The target was the Trm112p-like protein from Pirellulaceae.

Target sequence: MLDQKLISLLRCPIDGTPLKEADSSIIDRVNQAIAAGSLRDRHDQKISRPVDGGLANQSQTRIYPIREGIPSLVADEAIDL

Starting antibody Fv, with heavy (HC) and light (LC) chains each numbered sequentially: VH: QVQLVQSGAEVKKPGSSVKVSCKASGGSIRGYLISWVRQAPGQGLEWMGWIVPIYDLENYAQKFQGRVIITADESSNTAYMELNSLKSEDTAVYYCAKRRFFFKKKKEKEEPLYKPIWGQGTMVTVSS VL: DIVLTQTPLSLPVSLGDQASISCRSSQSLLDSYGNTDLHWYLQKPGQSPKLLIYKVSNRASGVPDRFSGSGSGTDFTLKISRVEAEDLGVYFCSQIGEGLEITFGAGTKLELK

Backbone model:
């Protein structure tokens, strides 16, 4: 998990909107999809590692996964909702 | 176990520039916020700016805006601070310091966010 | 910009004395998350600063309980209930702003009379 002040400085690399932590219910759905083998990143690569959380863009159309407390802010690693 | 090793002392003339390096060993700089802080002889601490290399995100103190450039090279695991247009009042020990900006676990205490690891310091002397 | 004003700048003491150091901010340090990022450090000669107290009143690991921090808004205090020789040095308050910018107080030198 990130420091709240640092989160306030982060922007979605695709649409430039502010990021905020995703709700646990969204994270549970993402992890269920990962366990079922049905989730792919934006490069069509299978996502096989569960996430500890995520940062959602303002429209909540993308989640940037958090693993070991650090979010990946790489556009190709975003999870479309 | 992670250490920060800074480049050696420098003597500079007014109007020139200095670039101080700060190399991390025992861990990557990607997961850290790296600050540059200076201390003139007999004076207090003065924050210059920071970089978060993983996000290529930086911020500078207003006093140094336009004169300082902070960068990081992840391949060499080294952060840099360049100070331009040097004056005698820039004579100081320059420190890099790194700290975490994240919690590994949800209930981890916040102390590591405020407890940086400091480099040994680099004396920069600006004189005619 | 936030200015931190420490008083006194020099604090002569005898061992065993109680010591009190003030840090006053030009603006409230209560942030939009309900936190106060006001911290205290001790710098001994030839050493880097060491964390004593974070977020006003939380002692860092390994810091003796003779150190305590208090305050809110703009006024903050570090107290040492019984000064020991290892406590001598320069004490700094520090704050972290909403953009993670850092401000230090000028320091208070705790020294023997």
């Amino acid at each position: 998990m990130l420091d709240q002040k640092l989160i306030s400085l982060l922007r979605c690399p695709i649409d430039g909107t502010p990021l905020k932590e995703a709700d646990s219910s969204i994270i549970d759905r993402v992890n269920q999809a990962i366990a079922a083998g049905s989730l792919r990143d934006r490069h069509d690569q299978k996502i096989s590692r569960p996430v500890d959380g995520g940062l959602a863009n303002q429209s909540q159309t993308r989640i940037y996964p958090i693993r070991e407390g650090i979010p990946s802010l790489v556009a190709d690693e975003a999870i479309d909702l | 176990q992670v250490q920060l090793v800074q480049s050696g002392a420098e003597v500079k003339k007014p109007g020139s520039s200095v670039k101080v390096s700060c190399k991390a060993s025992g861990g990557s700089i990607r997961g850290y916020l790296i600050s540059w802080v200076r201390q003139a002889p007999g004076q207090g601490l003065e924050w210059m700016g920071w970089i978060v290399p993983i996000y290529d995100l930086e911020n500078y103190a207003q006093k140094f805006q336009g004169r300082v450039i902070i960068t990081a090279d992840e391949s060499s695991n080294t952060a840099y601070m360049e100070l331009n247009s040097l004056k005698s009042e820039d004579t100081a020990v320059y420190y890099c310091a790194k700290r975490r900006f994240f919690f590994k676990k949800k209930k981890e205490k916040e102390e590591p966010l405020y407890k940086p690891i400091w480099g040994q310091g680099t004396m920069v002397t600006v004189s005619s | 910009d936030i200015v931190l004003t420490q008083t006194p700048l020099s604090l002569p003491v005898s061992l065993g004395d109680q010591a009190s150091i003030s840090c006053r901010s030009s603006q409230s340090l209560l942030d939009s998350y309900g936190n106060t990022d006001l911290h205290w450090y001790l710098q001994k000669p030839g050493q880097s600063p060491k964390l004593l107290i974070y977020k006003v009143s939380n002692r860092a690991s390994g810091v003796p309980d003779r150190f305590s921090g208090s305050g809110s808004g703009t006024d903050f205090t570090l107290k040492i209930s019984r000064v020991e020789a290892e406590d001598l040095g320069v004490y700094f308050c520090s704050q972290i702003g909403e953009g993670l910018e850092i401000t230090f107080g000028a320091g208070t030198k705790l020294e023997l009379k």

All structures and effects on binding described here were computed, not measured.

## Variant 1

Let's talk about HC F101N + LC L100S. The pair greatly hurt predicted binding. HC F101 in CDR-H3 had rested against target L2 and L6, and LC L100 in CDR-L3 against target K5, L6 and L9. The variant could not be placed reliably, but small polar side chains probably suited this leucine-rich surface poorly.

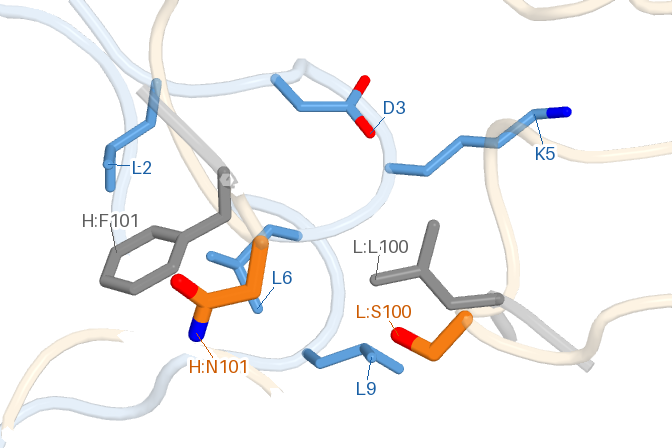
LC L100S + HC F101N overlaid on the earlier pose near target L2, K5, L6 and L9, with old side chains gray, new ones orange and target residues blue. Dashes in these pictures mark polar contacts in a single prediction; the text follows the consensus of the predictions, so the two can differ.

## Variant 2

Predicted binding with HC W50Y + HC K106Y + LC G99N held about level, and the start remained the running best. The smaller ring at HC 50 in CDR-H2 only grazed target L9. CDR-H3 also lost backbone hydrogen bonds to target M1 and D3, suggesting that these were dispensable here.

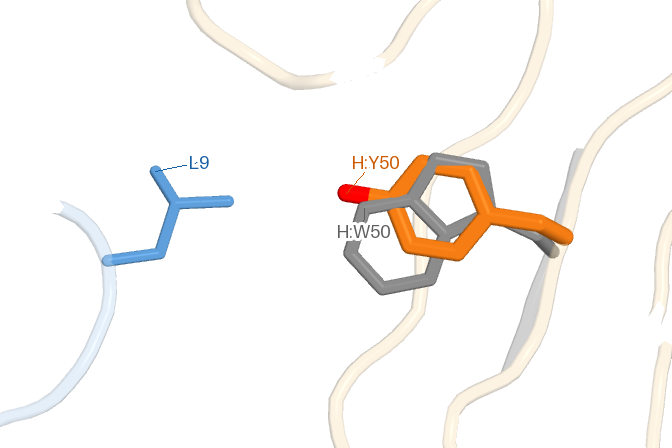
HC W50Y beside target L9.

## Variant 3

HC Y55F + LC I96L + LC G97M seemed to hurt binding in the prediction. Phenylalanine at HC 55 in CDR-H2 still met target L10, P71 and L73, but lacked the hydroxyl that had bonded to the P71 backbone. That loss plausibly mattered, although the CDR-L3 replacements may have contributed.

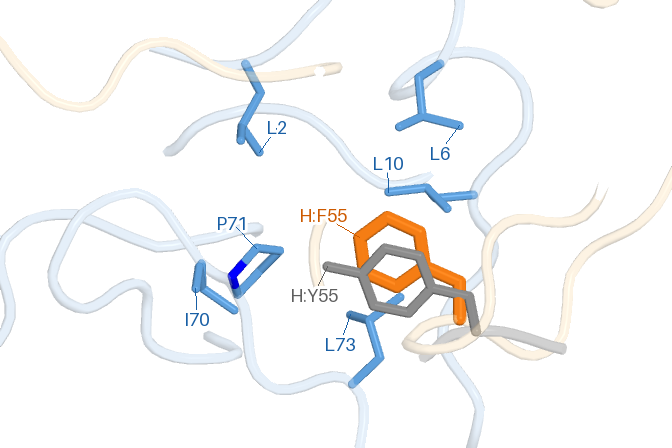
HC Y55F among target L6, L10, P71 and L73.

## Variant 4

Consider HC Y55I + LC G97D + LC E98Q. It hurt modelled binding severely. Isoleucine at HC 55 retained only the contact with target L10, the pose shifted, and HC W50 left target L9. Both LC positions stayed peripheral, so the missing ring and hydrogen bond were the likelier cause.

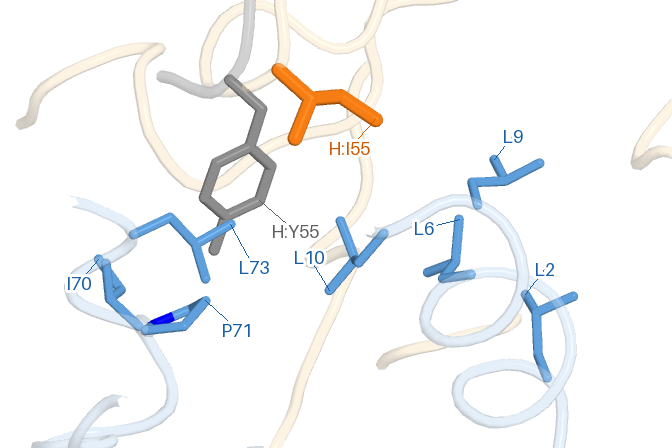
HC Y55I near target L10, P71 and L73.

## Variant 5

Predicted binding with HC G31N + LC Y33F + LC I96T improved, making this the running best. Asparagine gave CDR-H1 a side chain to lay against target I70. LC F33 still covered target Q4 and K5, LC T96 kept the backbone hydrogen bond to K5, and LC N35 gained a hydrogen bond to Q4. No replacement could be credited alone.

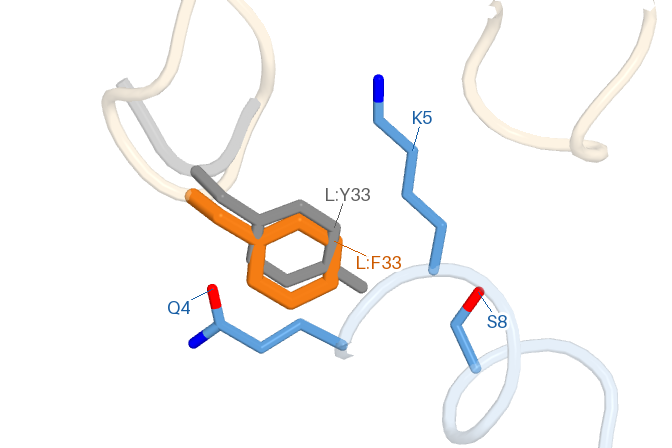
LC Y33F beside target Q4, K5 and S8.

## Variant 6

The computed verdict on LC F33S + LC G97D + LC L100G was that it seemed to hurt binding. Serine in CDR-L1 no longer reached target Q4 and K5, and glycine at LC 100 gave up target K5, L6 and L9. A new backbone hydrogen bond from LC E98 to target S8 apparently could not make up for uncovering the helix.

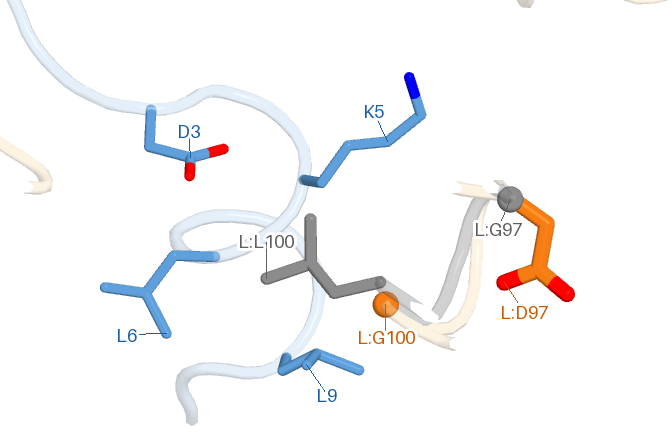
LC L100G + LC G97D near target K5, L6 and L9.

## Variant 7

Let's turn to LC D31W + LC F33L + LC E98W. It hurt predicted binding badly. Tryptophan at LC 31 touched target Q4 and K5 but could not replace the aspartate's salt bridge to K5, while leucine at LC 33 lost steady contact. LC W98 remained marginal, which pointed toward the CDR-L1 changes.

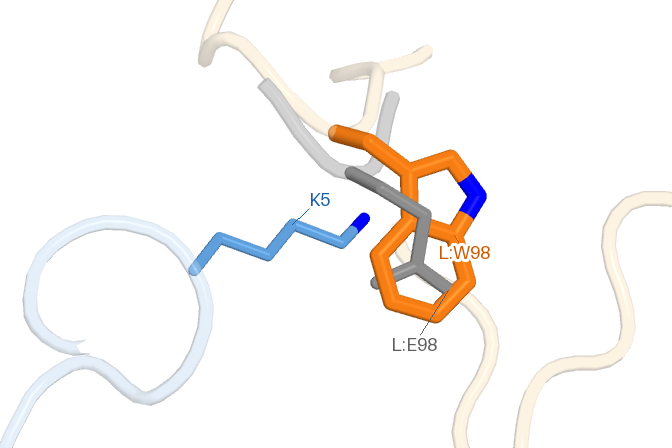
LC E98W beside target K5.

## Variant 8

Modelled binding with HC Y55M + LC L100W worsened sharply. Methionine preserved the hydrophobic contacts at HC 55 but not the hydrogen bond to target P71. LC W100 left target L9 and hydrogen-bonded to target D3, which lost its salt bridge with HC R99. The bulky indole may have disturbed that pairing.

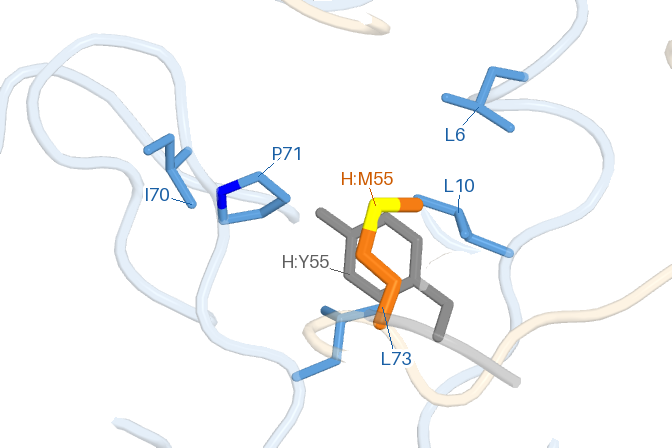
HC Y55M among target L6, L10, P71 and L73.

## Variant 9

HC R99W + LC F33V + LC G97T appeared to weaken computed binding. Tryptophan in CDR-H3 removed the salt bridge to target D3, and valine at LC 33 fell short of target Q4 and K5. These losses probably outweighed a new backbone hydrogen bond between LC T97 and target K5.

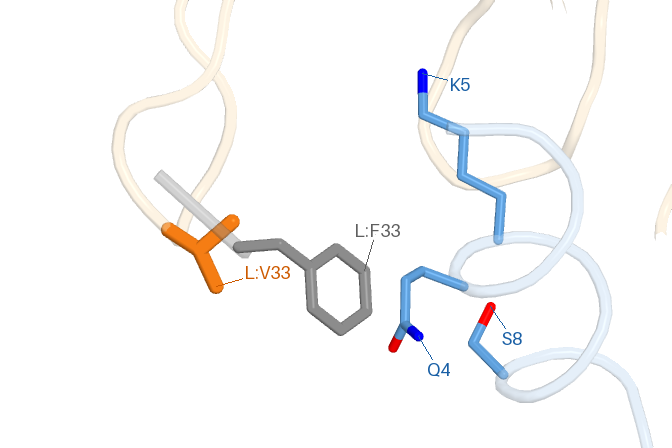
LC F33V near target Q4, K5 and S8.

## Variant 10

Let's talk about HC E58T + HC F102Y + HC F103K. It helped predicted binding and became the running best. In CDR-H3, Y102 kept target G69 and I70 and added L2. HC K103 retained the contact and backbone hydrogen bond with target M1, so a ring seemed unnecessary there, and HC K106 also settled against M1. HC T58 made no steady contact, leaving its role unexplained.

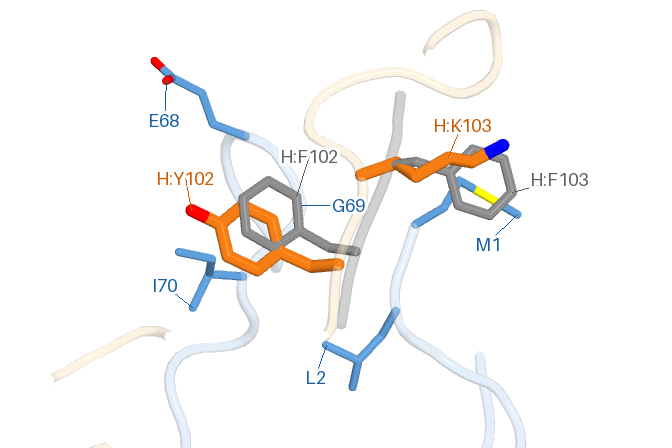
HC F102Y + HC F103K near target M1, L2, G69 and I70.

## Variant 11

Predicted binding with HC Y55W + LC L100F improved, and both replacements were carried forward. Tryptophan, whose ring NH can donate a hydrogen bond, kept the link to the target P71 backbone while extending to target L2 and L6. LC F100 stayed on target K5 and L6 and traded L9 for D3. Fuller burial of this hydrophobic patch may explain the joint gain.

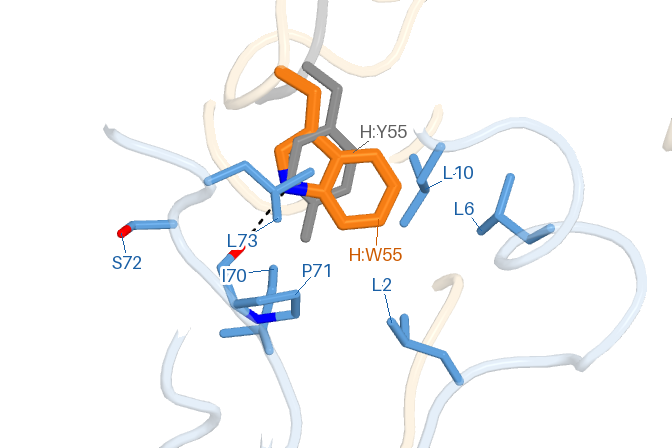
HC Y55W among target L2, L6, L10, P71 and L73.

## Variant 12

The prediction for HC N59Y + LC E98Y + LC F100V was that it seemed to hurt binding. HC Y59 in CDR-H2 and LC V100 both reached target L9, but valine lost target D3, and LC Y98 made no steady contact. Extra contact with target L9 was perhaps worth less than the phenyl ring.

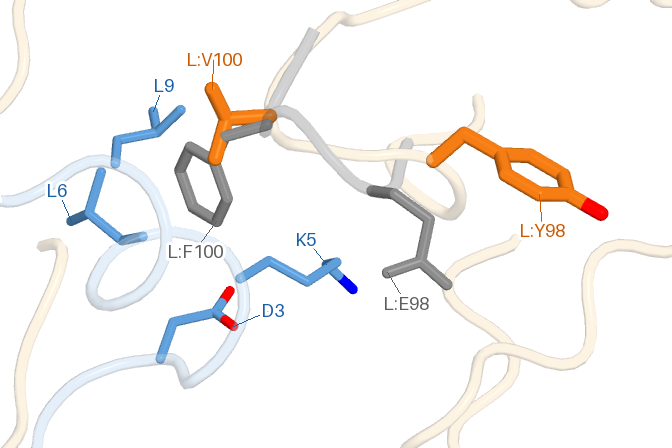
LC F100V + LC E98Y near target D3, K5, L6 and L9.

## Variant 13

Consider LC G97R + LC F100R. It greatly hurt expected binding. LC R100 merely brushed target L9, LC R97 found no steady partner, and LC T96 lost its backbone hydrogen bond to target K5. Positive charges probably fitted poorly beside that lysine and the nonpolar target L6.

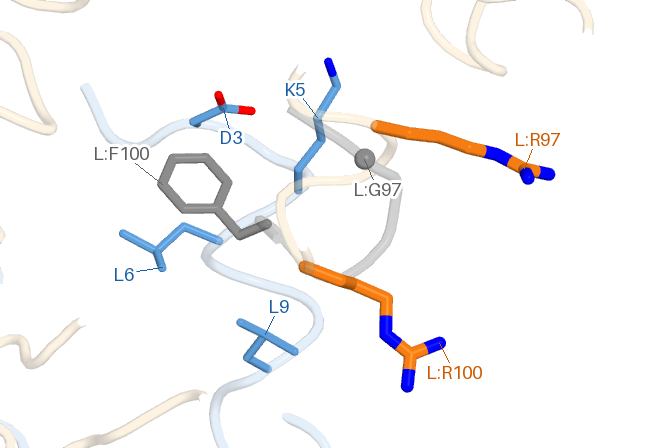
LC F100R + LC G97R near target D3, K5, L6 and L9.

## Variant 14

Computed binding with HC F101D + HC K106D + LC F33N worsened greatly. HC F101 had lain against target L2, L6 and I70, HC K106 against target M1, and LC F33 against target Q4 and K5. No dependable pose emerged, so the cost of putting a charge into the hydrophobic patch was only a plausible explanation.

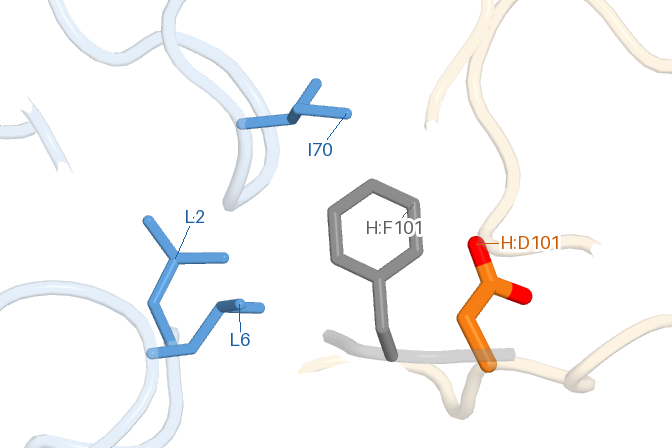
HC F101D overlaid on the earlier pose near target L2, L6 and I70.

## Variant 15

HC F101Q + LC T96F seemed to hurt modelled binding a great deal. Glutamine kept target L6 and regained the backbone hydrogen bond to D3, but lost L2 and I70. The hydrogen bonds from LC 96 to target K5 and from HC W55 to target P71 also disappeared. Lost packing and lost polar contacts may both have contributed.

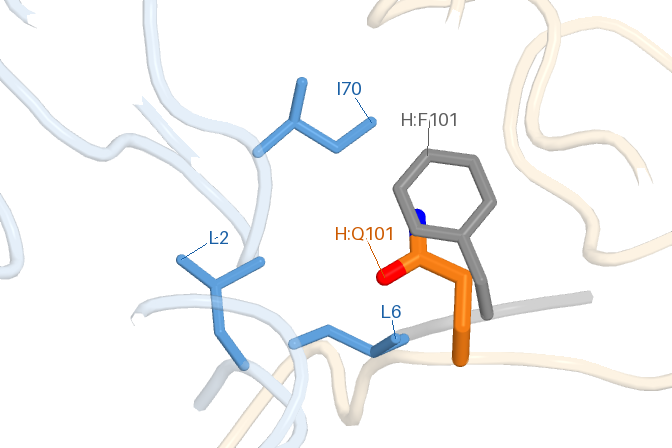
HC F101Q near target L2, L6 and I70.

## The overall best

Variant 11 was the best design, with predicted binding far better than the start and a confidently modelled interface. It carried HC G31N + Y55W + E58T + F102Y + F103K and LC Y33F + I96T + L100F.

Final sequence: VH: QVQLVQSGAEVKKPGSSVKVSCKASGGSIRNYLISWVRQAPGQGLEWMGWIVPIWDLTNYAQKFQGRVIITADESSNTAYMELNSLKSEDTAVYYCAKRRFYKKKKKEKEEPLYKPIWGQGTMVTVSS VL: DIVLTQTPLSLPVSLGDQASISCRSSQSLLDSFGNTDLHWYLQKPGQSPKLLIYKVSNRASGVPDRFSGSGSGTDFTLKISRVEAEDLGVYFCSQTGEGFEITFGAGTKLELK

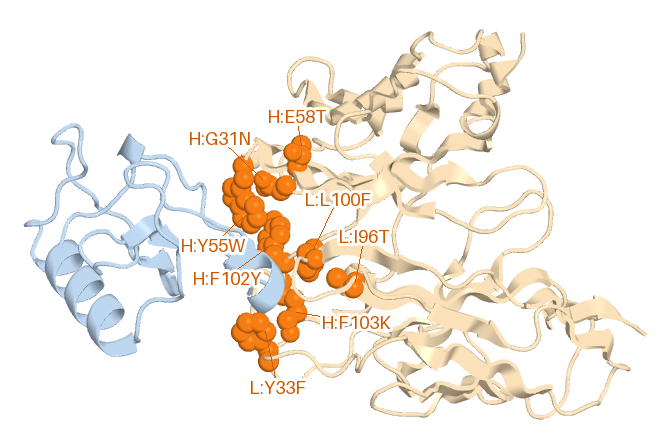
The whole final complex, with the target pale blue, the binder pale orange and side chains that differ from the start as orange spheres.

## What the predictions favored

Because replacements always came in groups, preferences at single positions remained inferences. The predictions favored aromatic cover over the patch formed by target L2, L6, L10, I70, P71 and L73. HC 55 did best with a ring that could also hydrogen-bond to the target P71 backbone, tyrosine or, in the best design, tryptophan. Phenylalanine was favored at HC 101, with HC N31 and Y102 adding contact at target I70. LC 100 suited phenylalanine or leucine.

Around target K5, the favored arrangement was acidic LC D31 and D37, an aromatic ring at LC 33 and a backbone hydrogen bond from LC 96. Basic HC R99 and K104 offered partners for target D3 and E68, respectively.

The predictions argued against polar side chains at HC 101, losing the hydrogen bond donor at HC 55, nonaromatic residues at LC 33 and removing salt-bridge partners. At LC 100, they disfavored small residues, bulky tryptophan and positive charge.